A methionine sits on a helix of this PE family protein from Actinomycetes, about a turn along from two glutamates. Its greasy side chain lies in the patch that our starting nanobody covers. All structures and binding effects here are computed predictions, not measurements.

The target: MAEPSAAFPRIPQELALQVKAQIESLMEHATVAANQGLAAVEEVVMSGAHSGAAAVVSQQKAVEINTDLMKVINGCTNLAHKLGVSVAQFAQHDADATSQLQSISPL

The starting nanobody: QWQLVESGGGLVQAGGSLRLSCTASGFTVSTVAMGWYRQTAGNEREWVAFISSRGFLRYADSVKGRFTISRDNAKNTVYLQMNSLKPEDTAVYYCAARRLGTTSLSWGQGTPVTVSS

Structure prediction before any mutation:
């Protein structure tokens, strides 16, 4: 009697790959949004509507926020990568288990 | 130390083209937001185009589709390609940058552009 690896991991593998793809897509959009947000502050500062000490603080804070957002985005992207690695390792383990079961039960 | 030098202005006929250059020294153009402004006698400087530190581009409605801002990091230079020029584009064109940690914009000395009909 073998643990039928195909029955257990197939449904989770498809869902995991869908989640991975969704995270990657969301992080690409989040990167664009984060950089557009910095650009918007830069545009306001460049227009002259925001000057003096307030402009210095606003621009510096916007760069800090962009940096922090990029750290979160990179963390989520790394999570998606780790999910893909886990799916691939599980698929390899499943293939190995199937091969071993076939060699044991030629009867 | 921090300087912006504009060049490329001149006299051109309506419908013609000019390419303005803004070469920076003392800082790297790819690290800051930069823009082009223009001014006619007796009027305030009018924003024309902007390039963000992240490469996003914005244009005033009056120049959209005719002007293109770009950046060459190797030459530390920002360009304004002006096509389909009209007499109302006649002005002194200024390059500007916002240096992080400063209270005001850094300006060049300007380059005059005259578009004749």
């Amino acid at each position: 009697m073998a643990e039928p690896s195909a029955a257990f991991p197939r449904i989770p593998q498809e869902l995991a790959l869908q989640v991975k793809a969704q995270i990657e897509s969301l992080m690409e959009h989040a990167t664009v949004a984060a950089n557009q947000g910095l650009a918007a502050v830069e545009e306001v500062v460049m227009s002259g509507a925001h000057s003096g000490a307030a402009a210095v603080v606003s621009q510096q804070k916007a760069v800090e926020i962009n940096t922090d957002l990029m750290k979160v985005i990179n963390g989520c992207t790394n999570l998606a990568h780790k999910l893909g690695v886990s799916v691939a390792q599980f698929a390899q383990h499943d293939a190995d288990a199937t091969s071993q079961l076939q060699s044991i039960s030629p009867l | 130390q921090w300087q912006l030098v504009e060049s490329g202005g001149g006299l051109v006929q309506a419908g013609g083209s000019l390419r303005l250059s803004c070469t920076a020294s003392g800082f790297t153009v790819s690290t800051v937001a930069m823009g082009w402004y223009r001014q006619t006698a007796g009027n305030e400087r009018e924003w024309v185009a902007f390039i963000s530190s992240r490469g996003f581009l914005r244009y005033a409605d009056s120049v959209k589709g005719r002007f293109t801002i770009s950046r060459d990091n190797a030459k530390n230079t920002v360009y304004l390609q002006m096509n389909s020029l009209k007499p109302e584009d006649t002005a002194v064109y200024y390059c500007a940058a916002r240096r992080l940690g400063t209270t005001s914009l850094s300006w060049g000395q300007g380059t005059p552009v005259t578009v004749s009909s």

Numbering runs sequentially along each chain, not by an antibody scheme. Each candidate edits the working design, meaning the best nanobody so far.

We begin with S53Y/L100Y. In CDR2, S53 hydrogen-bonds to target E42, while L100 in CDR3 rests on target Q59 and Q60. For predicted binding, this is a step backward. No reliable pose emerges, but tyrosine may be too bulky for the serine's spot.

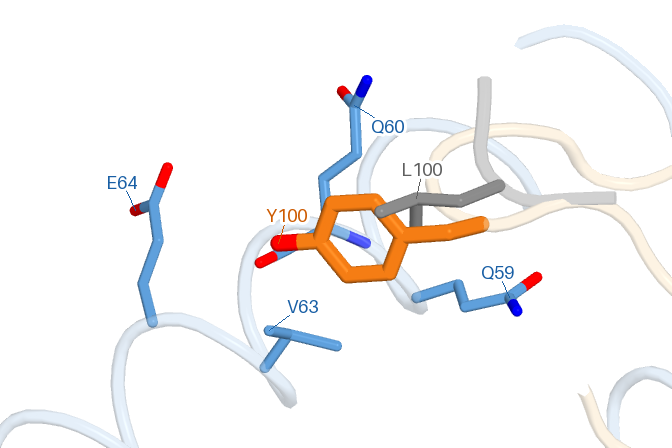
L100Y overlaid on the earlier pose near target Q59 and Q60, with the old side chain gray, the new one orange and target residues blue. Throughout, dashed lines are the polar contacts of just the one model drawn; the text goes by what most predictions agree on, which may be fewer bonds.

R54G/F56Y changes two CDR2 residues. R54 touches target N35 and L38 and hydrogen-bonds to N66; F56 covers target N35, Q36 and A39. The modelled hold loosens. The pose is uncertain, though glycine has no side chain to replace the arginine's reach.

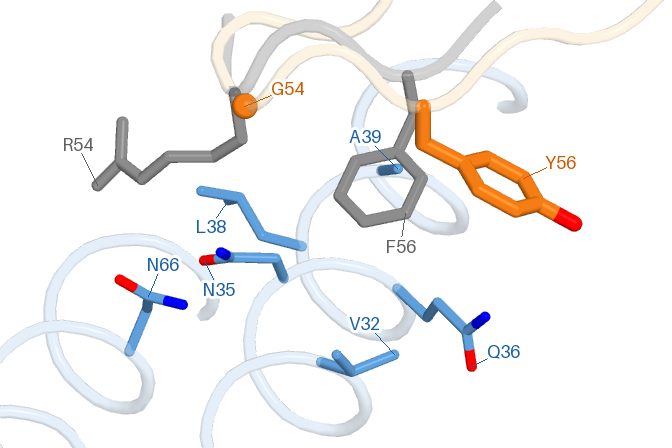
R54G/F56Y beside target N35, Q36, L38, A39 and N66.

Next is A33P/S52A/R98Y/T103P. A33 in CDR1 meets target E42 and M46, and S52 in CDR2 meets target A39. In CDR3, R98 lies on target V45 and Q59, and T103 on target G52 and V56. Together, the edits greatly enhance predicted affinity.

P33 adds target Q59, Y98 adds M46 and A49, A52 keeps A39, and P103 moves to A55. The nanobody's framework residue Y37 leaves target M46 and, along with W107, settles against target H50. An aromatic ring plausibly suits the nonpolar patch better than arginine, though no single edit can take the credit. This becomes the working design.

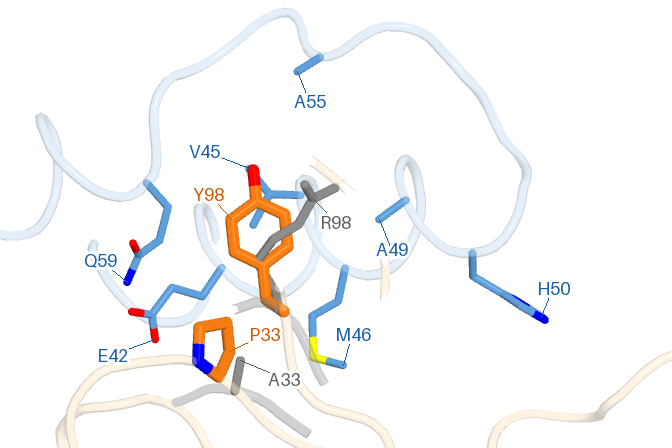
R98Y and A33P around target E42, V45, M46, A49 and Q59.

F56D replaces a ring that now touches target Q36 and A39. The variant is predicted to bind better, and the edit stays. D56 keeps only the A39 contact, so contacts don't explain the gain.

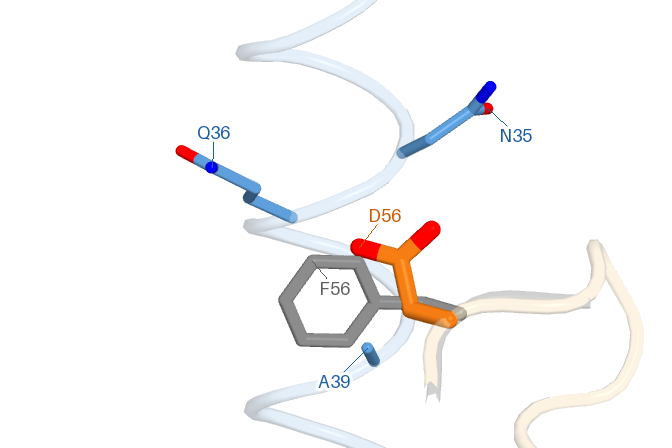
F56D beside target N35, Q36 and A39.

G101A adds a methyl group to a CDR3 residue with no lasting target contact. Computed binding strength stays about level. Alanine finds no steady partner either, which may be why, and the working design keeps glycine.

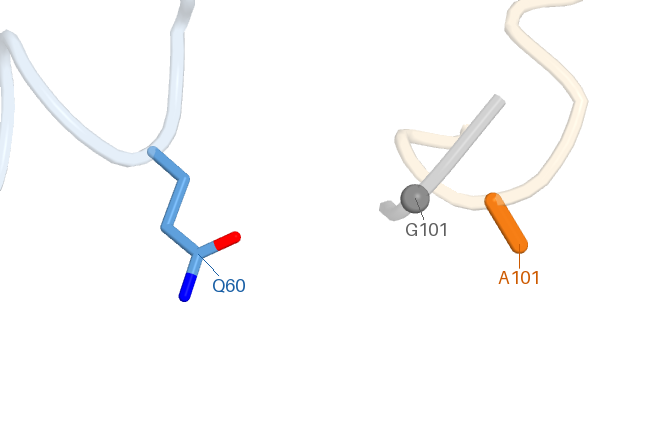
G101A near target Q60.

F50W/D56E/Y98F/L105V spans CDR2 and CDR3. F50 lies across target E42, E43 and M46, and D56 on A39. Y98 covers target V45, M46, A49 and Q59, while L105 covers M46, A49 and H50. Predicted binding heads sharply downward, with no dependable pose. Each swap preserves chemical character, so exact shape probably matters somewhere among them.

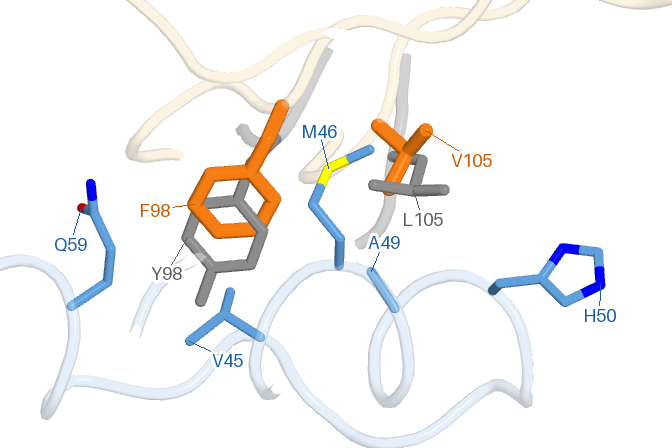
Y98F and L105V around target V45, M46, A49 and H50.

P33I alters only the proline against target E42, M46 and Q59. It is a large step backward for predicted binding. The nanobody can't be placed with confidence; perhaps branched isoleucine crowds a space that accommodates proline or alanine.

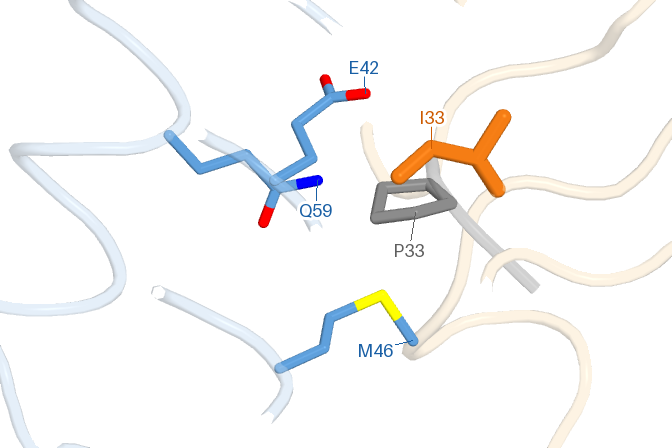
P33I facing target E42, M46 and Q59.

R54K/L105G edits the arginine that now hydrogen-bonds to target N66 and T67, and the leucine on target M46, A49 and H50. The computed hold loosens greatly, leaving the pose unresolved. Lysine offers fewer hydrogen bonds and glycine removes a nonpolar side chain, so either could contribute.

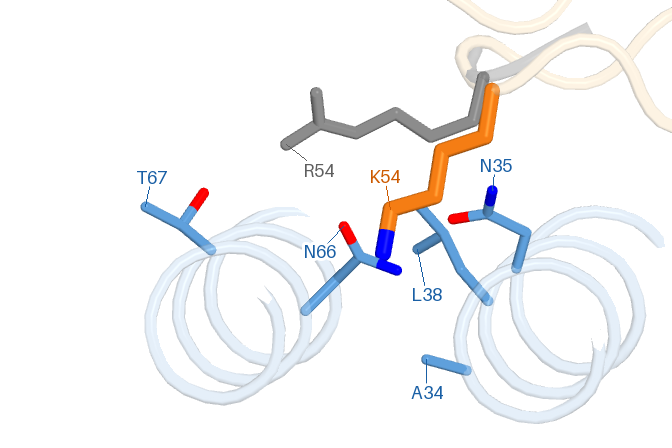
R54K overlaid on the earlier pose near target N35, L38, N66 and T67.

D56S/R58Y replaces the aspartate on target A39 and the CDR2 arginine that forms a salt bridge with target E43. The pair strongly reduces predicted affinity. The pose shifts, S56 loses steady contact, and Y58 leans on target A39 and E43. Losing the charge pairing is a likely cost.

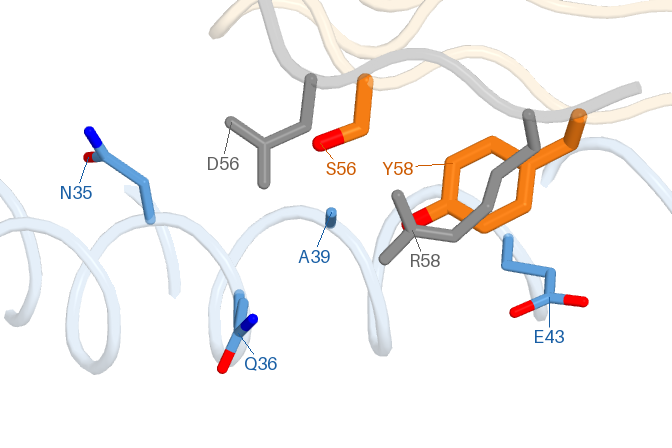
D56S/R58Y beside target A39 and E43.

In G35F/F50A/S104V/L105M, the old F50 and L105 both press on target M46, while G35 in CDR1 grazes it and S104 in CDR3 grazes target A49. This variant is expected to bind far worse. Without a trustworthy pose, disrupted packing around the methionine is only a guess.

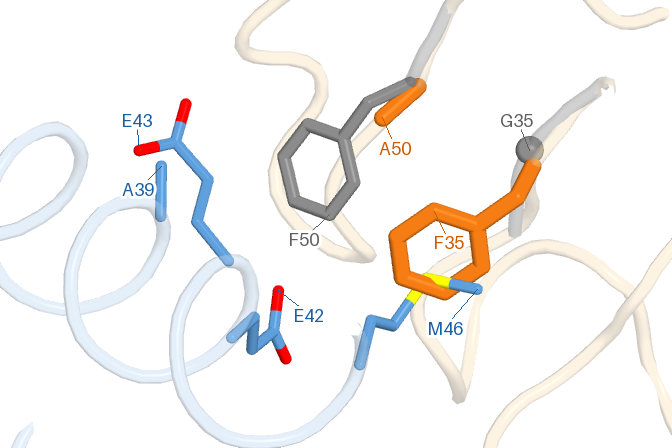
F50A and G35F overlaid on the earlier pose near target E42, E43 and M46.

F50M/R58P/Y98E/L105Q changes the partner of target E43 along with F50, Y98 and L105, which surround target M46. Predicted binding strength shrinks drastically, and no clear pose remains. Polar side chains probably suit the greasy patch poorly, and proline cannot form the salt bridge.

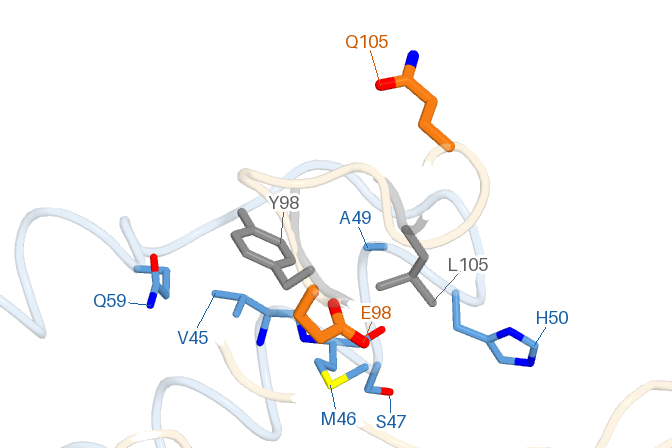
Y98E and L105Q overlaid on the earlier pose near target V45, M46 and A49.

R58K exchanges the arginine paired with target E43 for lysine. Predicted binding moves in neither direction. K58 preserves the salt bridge, suggesting that positive charge is what counts here. The working design retains arginine.

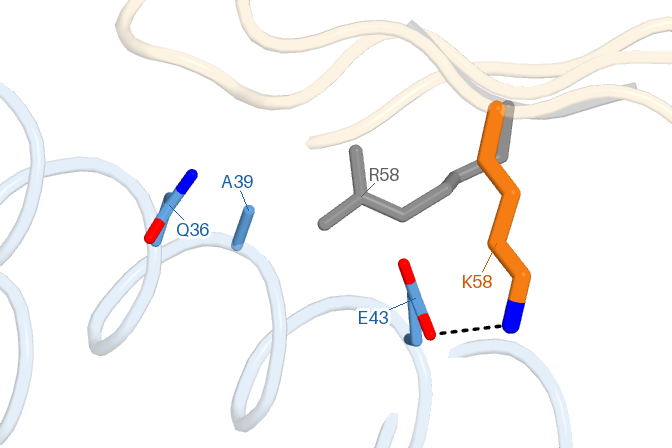
R58K opposite target E43.

P33A/Y98R restores two starting residues where proline and tyrosine both touch target M46 and Q59. In modelled binding, it falls behind the working design. A33 loses target Q59, and R98 gives up packing on A49 while gaining hydrogen bonds to target V45, H50 and Q59. Those bonds apparently don't repay the lost packing, though the two edits can't be separated.

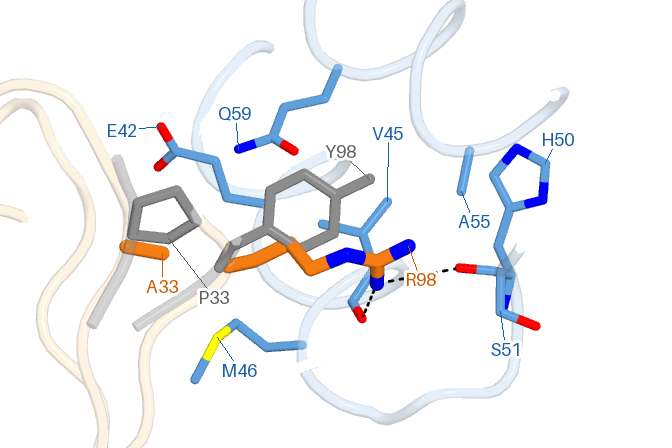
P33A/Y98R among target E42, V45, M46, H50 and Q59.

R54T/Y98Q swaps the arginine reaching target N66 and T67 and the ring over target V45, M46 and A49. The predicted grip slackens severely. There is no convincing pose, and either edit could be responsible.

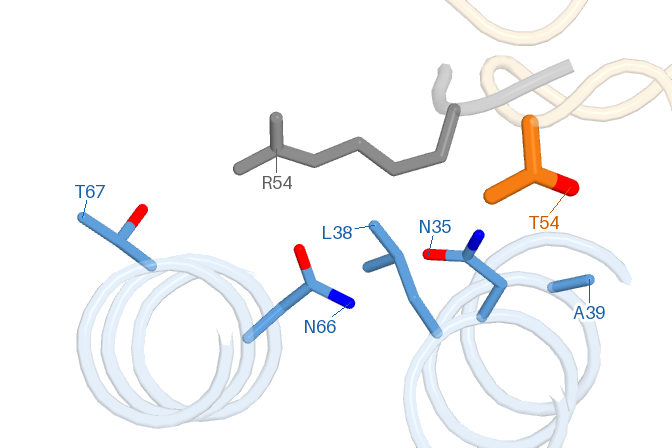
R54T near target N35, L38, N66 and T67.

R58L/A96K changes the partner of target E43 and a CDR3 alanine that just brushes target M46. The edits sharply reduce computed affinity. The pose is undetermined, but leucine cannot pair with glutamate, and lysine may force a charge against the methionine.

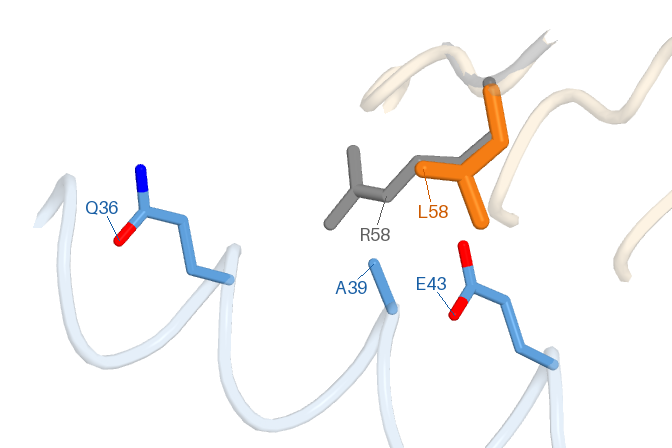
R58L overlaid on the earlier pose near target A39 and E43.

Now R54T comes alone, at the arginine touching target N35, L38, N66 and T67. The variant is predicted to bind worse. T54 still rests on N35 and L38 but loses the hydrogen bonds to N66 and T67, presumably because it is too short. The larger drop with R54T/Y98Q suggests that Y98Q does damage of its own.

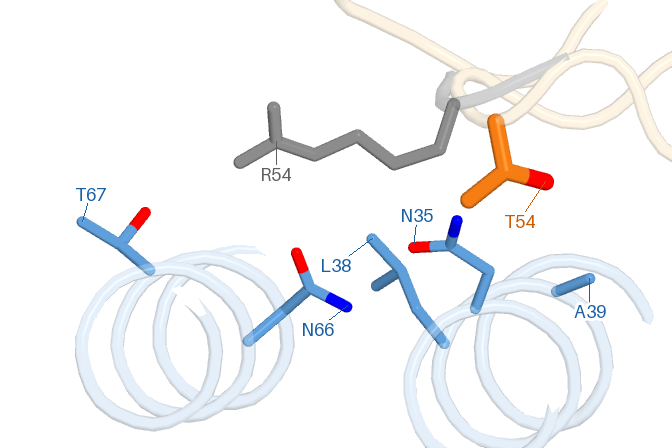
R54T beside target N35, L38, N66 and T67.

P33I/Y98N/L100F/P103T edits two residues on target M46, a leucine now skimming target Q59 and Q60, and the proline on target A55. Expected binding strength falls steeply. I33 loses target Q59, and N98 hardly reaches the patch that tyrosine covers. F100 meets target Q59 and T103 meets A49 and V56, seemingly too little to compensate.

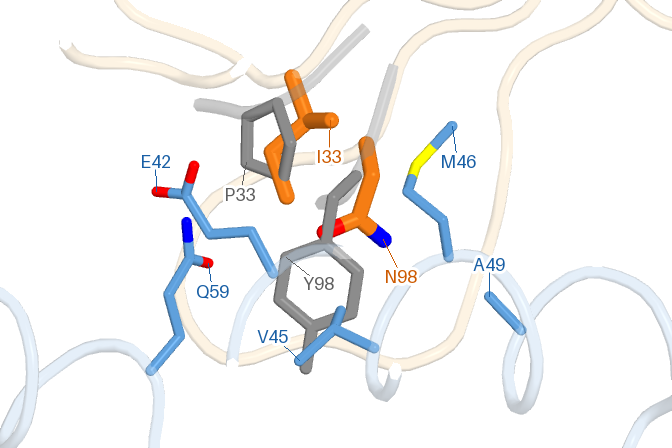
P33I and Y98N around target E42, V45, M46, A49 and Q59.

L100P/G101L changes that same leucine skimming target Q59 and Q60, plus the neighboring glycine, which has no steady partner. Predicted binding moves upward, and both edits are kept. P100 settles against target Q60, which L101 only brushes. Adding proline and removing glycine may stiffen CDR3 in a useful shape, though neither edit is tested alone.

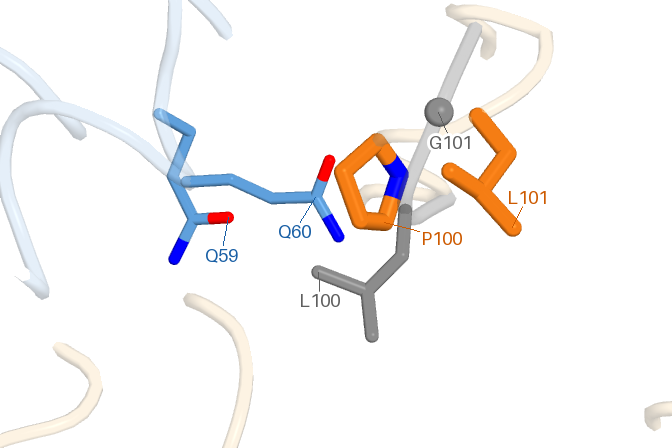
L100P/G101L beside target Q59 and Q60.

That makes A33P/S52A/F56D/R98Y/L100P/G101L/T103P the best design overall. It is predicted to bind far better than the start, with moderate confidence in the modelled interface.

Its sequence: QWQLVESGGGLVQAGGSLRLSCTASGFTVSTVPMGWYRQTAGNEREWVAFIASRGDLRYADSVKGRFTISRDNAKNTVYLQMNSLKPEDTAVYYCAAYRPLTPSLSWGQGTPVTVSS

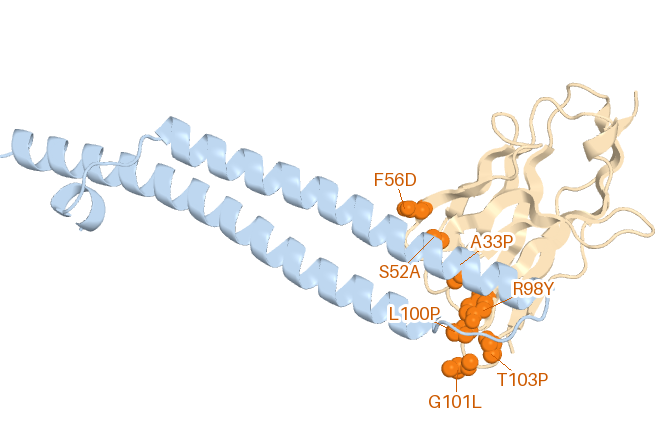
The whole final complex, with the target pale blue, the nanobody pale orange and side chains that differ from the start as orange spheres.

So what does this target want? The predictions favor a fitted, largely nonpolar surface around target M46, with compact proline at nanobody position 33, aromatic rings at 50 and 98, and leucine at 105. Framework Y37 and W107 extend that surface to target H50, and the nanobody's P100/L101 pair is favored beside target Q60.

CDR2 supplies the polar contacts: a small hydrogen-bonding serine at 53 for target E42, a long arginine at 54 for target N66 and T67, and arginine or lysine at 58 for target E43. At nanobody position 56, aspartate is preferred to phenylalanine.

In these predictions, single edits argue against isoleucine at nanobody position 33 and threonine at 54. Combined edits warn, less directly, against removing the positive charge at 58, putting smaller polar residues at 98, or reshaping several side chains around the target's methionine at once.